Mutations in a nanobody against acylphosphatase

The target was an acylphosphatase from Bacillaceae.

Target sequence: MKYVRIHVRGRVQGVGFRFFTQQLAMEHHVFGWVRNEDDGSVLIEATADDQDMKNFITQIKQGPSRFAKVQEADVTKLKGDPGFTSFGIKG

Starting nanobody sequence: EVQLVESGGGLVQAGGSLRLSCAASGFTVSSAFMYWYRQAPGKEREWVAAIGPGDITYYADSVKGRFTISRDNSKNTVYLQMNSLKPEDTAVYYCNVDYFGPGGGGGYYWGQGTQVTVSS

Co-folded model of the target and the binder:
Amino acid sequence: MKYVRIHVRGRVQGVGFRFFTQQLAMEHHVFGWVRNEDDGSVLIEATADDQDMKNFITQIKQGPSRFAKVQEADVTKLKGDPGFTSFGIKG
Amino acid sequence: EVQLVESGGGLVQAGGSLRLSCAASGFTVSSAFMYWYRQAPGKEREWVAAIGPGDITYYADSVKGRFTISRDNSKNTVYLQMNSLKPEDTAVYYCNVDYFGPGGGGGYYWGQGTQVTVSS
């Protein structure tokens, strides 16, 4: 089980990014949440098995929406188990 | 200011139909990503349907073939047509927008919800 934080910058707000991230997470059995940040970026926290996490991160970096343009995606490994059981969109 | 007002909820027998409306103000629905979510008692809010620019639509597996999302740009309103309703569809239904306003002030706005109750 991997636990990561992904900080995404680019044209990523108002373009369906959070919705398509949620859909992608469900497809790859990824749990966690996605949130818009005040500075125009998007923040994700996610847990998944190693291969599912690798696939998820790859797709996030490519842009989960055709309307989005990802310029930067910073991935940080986190410790512990947050106990996520679904993938939600936070405000 | 962005506002979303849901209506059309009510009590219906299993197998019945309802159409929900989401009247929007403060932005144009035709250029936004619009969503329906629902929340049953004691459960997390879950996504139901989405409509994006160009009238591209998406549905949760649990509602595919039964629910249809649409919009009427002349009324700035999004609809959810719900057919073949099941008791499992009982929930408060919320309209939601992922909006990017002038000057970069995007937002994720919710309506107050409308109750749908499907009797067995």

Every structure and binding outcome described here was predicted by computation, not measured.

The first candidate carried G107S and Y108M in the binder's CDR3, and the pair made for an essentially unchanged predicted binder. Neither it nor the starting design could be placed reliably on the target, so contacts offered no explanation. The starting design remained the current lead.

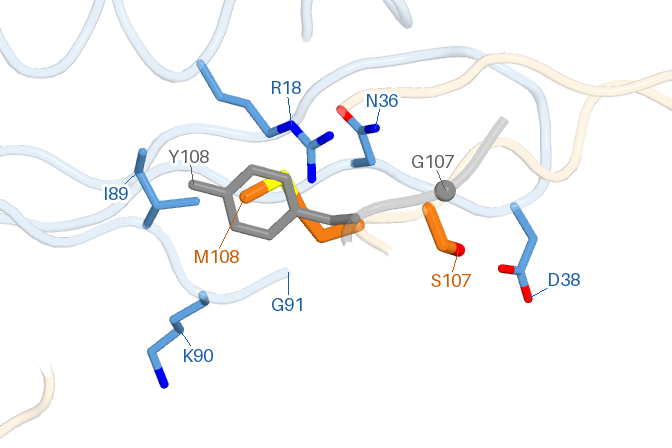
G107S and Y108M, with old side chains in gray, new ones in orange, and target residues including Arg18, Asp38 and Ile89 in blue. Each close-up shows one of several predicted models, with close polar atoms joined by dashes; the description keeps to bonds found in a majority of the models.

The predicted affinity conferred by Y35K in CDR1 and D98R in CDR3 trailed that of the current lead. Both mutations added positive charge, but without a dependable binding geometry the loss could not be traced to either.

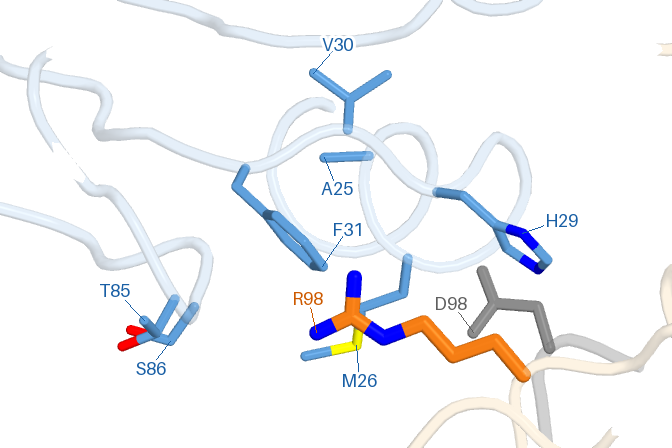
D98R near target Met26, His29 and Phe31, with the old binder laid onto the new pose.

With Y58W in CDR2 and Y108F in CDR3, predicted binding stayed about level. The model did settle into a defined arrangement, with Trp58 against target Phe20 and Phe108 against target Arg18 and Ile89, but neither mutation was kept.

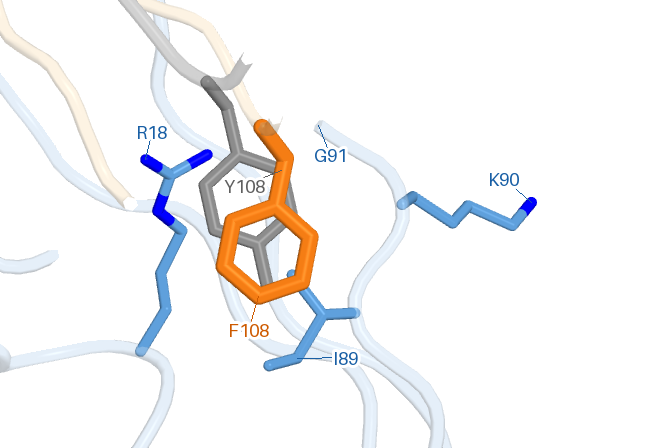
Y108F with target Arg18, Ile89, Lys90 and Gly91.

F33Y in CDR1 and F100L in CDR3 made for a worse predicted binder. One added a hydroxyl to a ring and the other replaced a ring with a branched aliphatic chain. Placement was uncertain before and after, leaving the cause open.

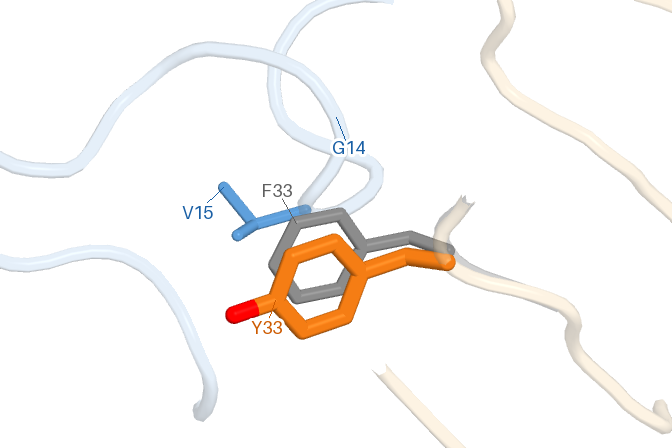
F33Y near target Gly14 and Val15, with the old binder laid onto the new pose.

The computed affinity conferred by F100A and G105K, both in CDR3, exceeded that of the current lead. The binder now had a defined position, in which Ala100 rested on target Gln13 and Lys105 grazed target Asp38. A small side chain may have let CDR3 approach the target loop, and lysine suits an acidic neighbour, but their contributions were not separated. Both were carried forward.

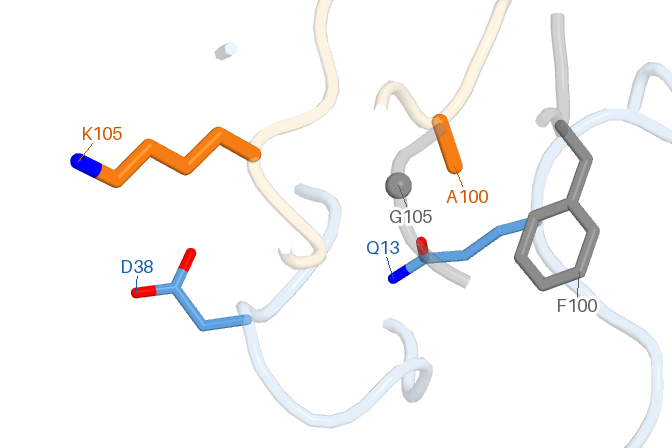
F100A and G105K with target Gln13 and Asp38, with the old binder laid onto the new pose.

When Y58F and G104N were made in this lead, predicted binding went down. Tyr58 had lain against target Phe20, and Gly104 in CDR3 had brushed target Glu37 and Asp38. Afterwards the complex was no longer well defined. The lost hydroxyl or reduced loop flexibility could have been responsible.

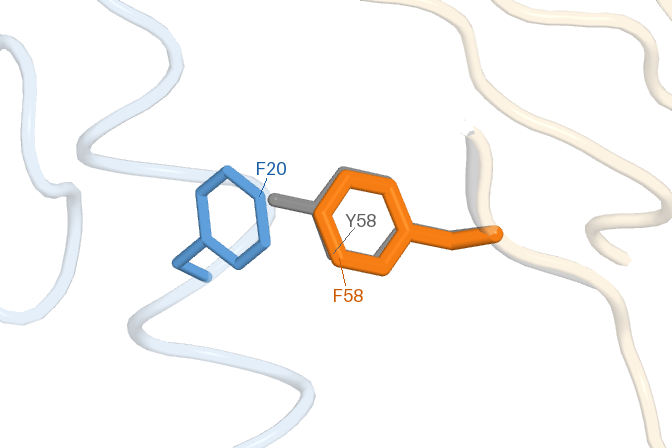
Y58F beside target Phe20, with the variant laid onto the earlier design's pose.

G54D in CDR2 and G107Y in CDR3 made for a better predicted binder. Gly54 had made no consistent contact, whereas Asp54 formed a salt bridge with target Arg66 and leaned on target Phe67. Position 107 lost its faint contact with target Arg18, and binder Ala100 gained a backbone-to-backbone hydrogen bond with target Gly14. The new charge pair was a plausible explanation, though this candidate did not isolate it. Both mutations joined the current lead.

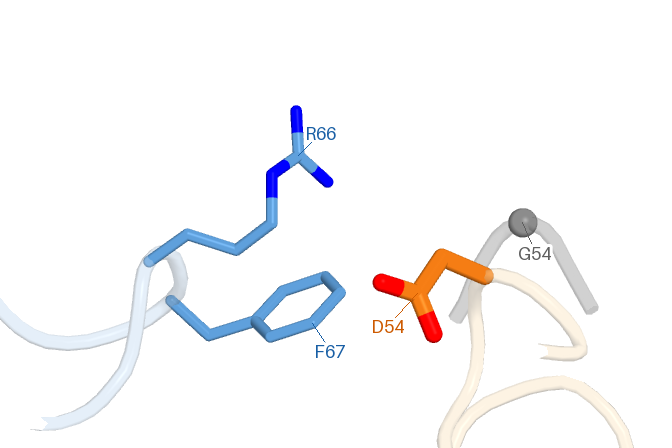
G54D with target Arg66 and Phe67.

The modelled affinity with D54T and Y108K fell far behind that of the current lead. Asp54 had paired with target Arg66 and Tyr108 had rested on target Arg18, but the variant had no reliable placement. Removing an acid near one arginine while adding a base near another probably made the charges a poor match.

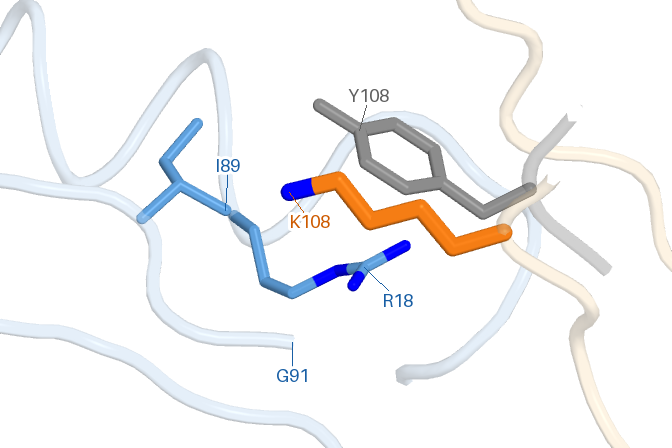
Y108K with target Arg18, Ile89 and Gly91.

With Y99D and G104S in CDR3, predicted binding dropped. Position 99 still only skimmed target Gly14, and position 104 target Gln13. Elsewhere, binder Asp98 lost its packing on target Gly14, and binder Ala100 and Lys105 lost hydrogen bonds to the backbones of target Gly14 and Asp38, respectively. The loop seemed less well seated, despite new contact between binder Tyr108 and target Ile89.

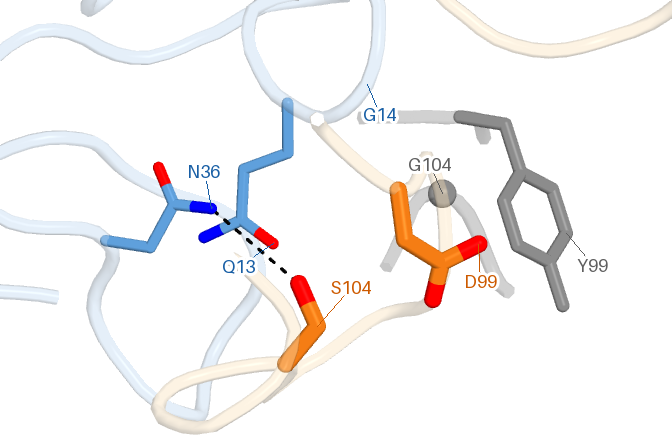
Y99D and G104S with target Gln13, Gly14 and Asn36.

G106Q alone, in CDR3, made for a worse binder in the prediction. The backbone of Gly106 had hydrogen-bonded to target Gln13, whereas Gln106 made only glancing contact with target Gln13, Gly14 and Asn36. Binder Asp98 again lost its packing on target Gly14, and Lys105 its hydrogen bond to target Asp38. Glycine probably allowed a close approach or backbone shape that glutamine could not.

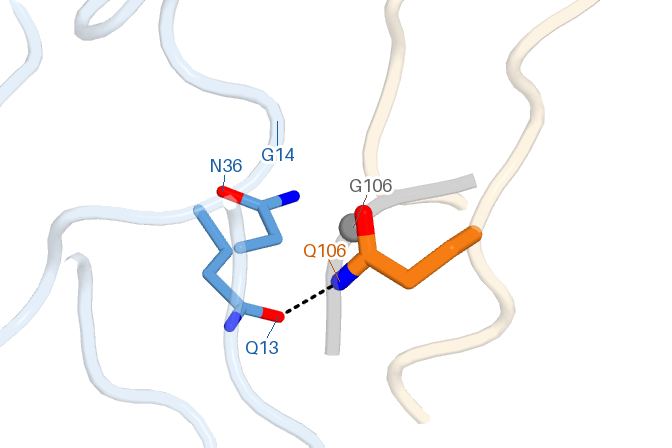
G106Q with target Gln13, Gly14 and Asn36.

The expected affinity conferred by Y58L and Y99L trailed that of the current lead. Tyr58 had covered target Phe19 and Phe20, while Leu58 kept Phe19 but exchanged Phe20 for Gln22 and Gln23 on the target. Position 99 remained marginal, although binder Asp98 lost its packing and Ala100 its hydrogen bond at target Gly14. Poorer aromatic packing or a disturbed CDR3 could each have explained the result.

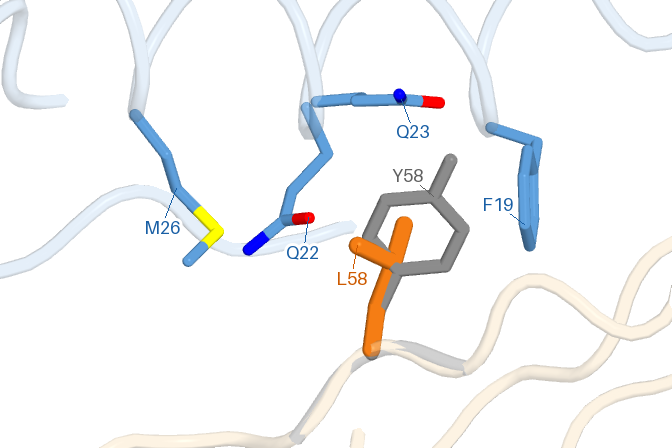
Y58L near target Phe19, Gln22 and Gln23, with the old binder laid onto the new pose.

When D54L was made alone, predicted binding went down. Leucine preserved the contact with target Phe67 but could not form the salt bridge to target Arg66, and binder Ala100 lost its backbone hydrogen bond. This suggested that hydrophobic contact at position 54 was no substitute for the charge.

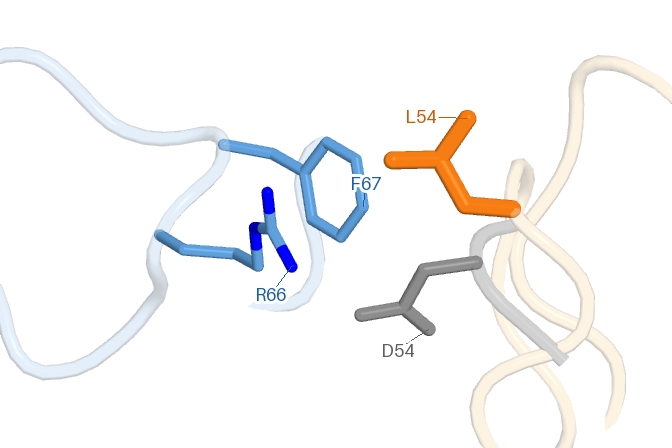
D54L with target Arg66 and Phe67.

Y58E and Y108S made for a poorer modelled binder. Glu58 left target Phe19 and Phe20 for target Gln23 and Met26, and Ser108 lost contact with target Arg18. The whole binder shifted, gaining some contacts, such as its Phe33 with target Phe19, while its Trp47 came off that residue and its Pro53 and Asp54 came off target Phe67. A carboxylate probably suited the aromatic patch badly, though serine may have contributed.

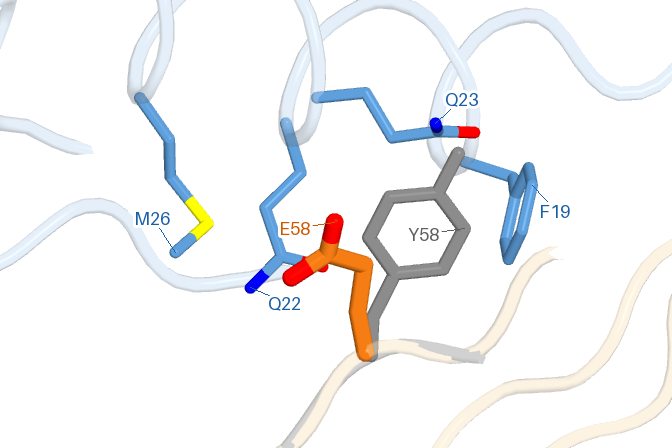
Y58E near target Phe19, Gln23 and Met26, with the old binder laid onto the new pose.

The predicted affinity conferred by Y108D exceeded that of the current lead. Tyrosine had simply lain against target Arg18, whereas aspartate formed a salt bridge with it. Binder Ala100 lost its backbone hydrogen bond to target Gly14, but the charge pair apparently outweighed that. Y108D was carried forward.

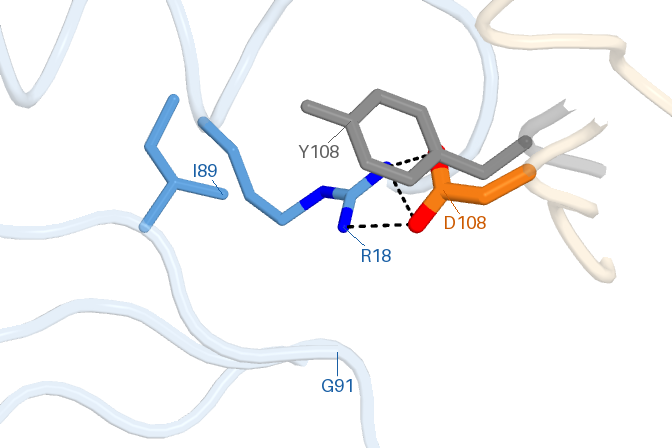
Y108D with target Arg18, Ile89 and Gly91.

With D54R, computed binding fell sharply. The salt bridge to target Arg66 and the contact with target Phe67 gave way to two positive side chains close together. Binder Lys105 gained a salt bridge with target Asp38, which did not compensate. Repulsion would explain why arginine cost more here than leucine had.

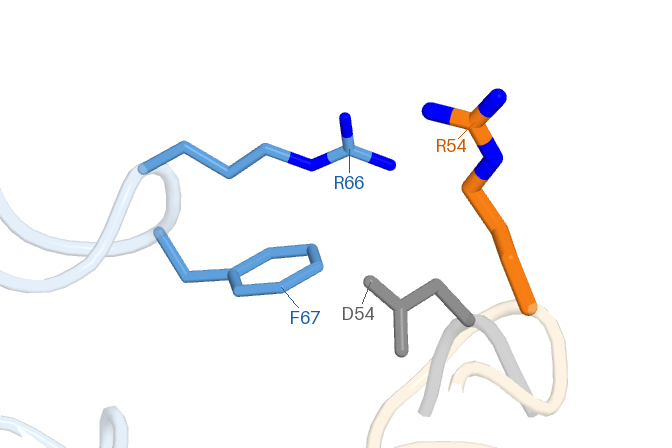
D54R with target Arg66 and Phe67.

Y58H and the reversion D108Y made for a far worse predicted binder. His58 still lay against target Phe19 and Phe20, but Tyr108 only brushed target Arg18 and Ile89, and the return of binder Ala100's backbone hydrogen bond did not rescue the design. The lost salt bridge probably explained part of the drop. The smaller, more polar histidine ring may have added to it, though the contacts did not show this.

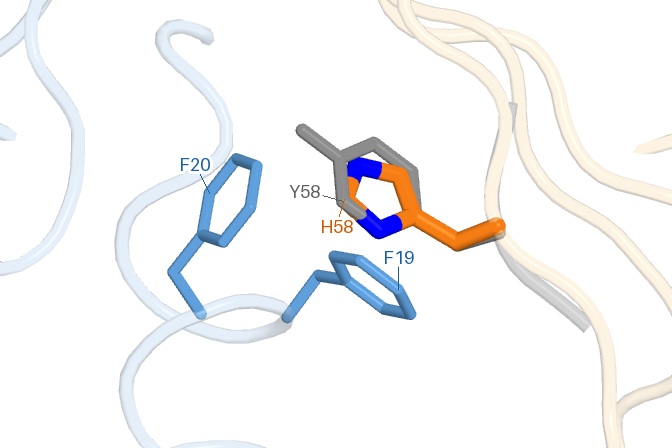
Y58H with target Phe19 and Phe20.

The best design overall carried G54D, F100A, G105K, G107Y and Y108D. It was predicted to bind far better than the starting design, with a confidently modelled interface.

Final sequence: EVQLVESGGGLVQAGGSLRLSCAASGFTVSSAFMYWYRQAPGKEREWVAAIGPDDITYYADSVKGRFTISRDNSKNTVYLQMNSLKPEDTAVYYCNVDYAGPGGKGYDYWGQGTQVTVSS

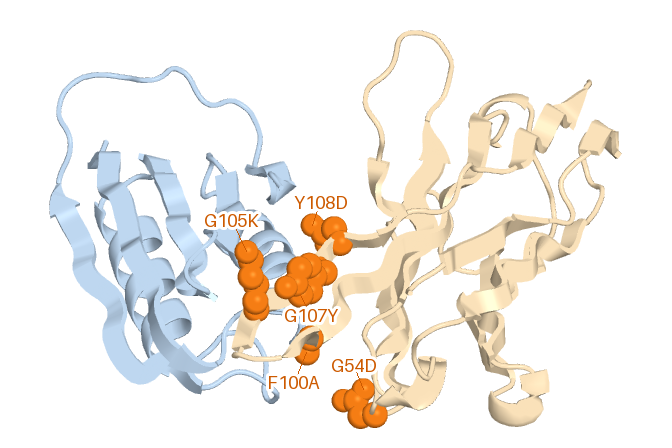
The whole final complex, with the target in pale blue, the binder in pale orange and side chains that differ from the start as orange spheres.

The predictions favored, most clearly, acidic side chains facing the target's arginines: binder Asp54 at target Arg66, and binder Asp108 at target Arg18, which also paired with binder Asp98. Single mutations supported the aspartates at 54 and 108. Every candidate that put a basic residue at 54, 98 or 108 fared worse.

The favored design also covered the target's exposed phenylalanines with aromatic and small nonpolar side chains. Binder Tyr35, Trp47, Ala50 and Tyr58 met target Phe19, binder Phe33 and Tyr58 met target Phe20, and binder Phe33 and Pro53 met target Phe67. Tyrosine was the safest choice at 58, although its replacements were only tried alongside other mutations.

In CDR3, the predictions favored small residues along the target loop containing Gln13 and Gly14. The clearest case was binder Gly106, with support from paired mutations for Ala100 and Gly104, and for Lys105 reaching target Asp38. They argued against bulk at 106, a smaller or charged residue at 58, and positive charge beside either target arginine.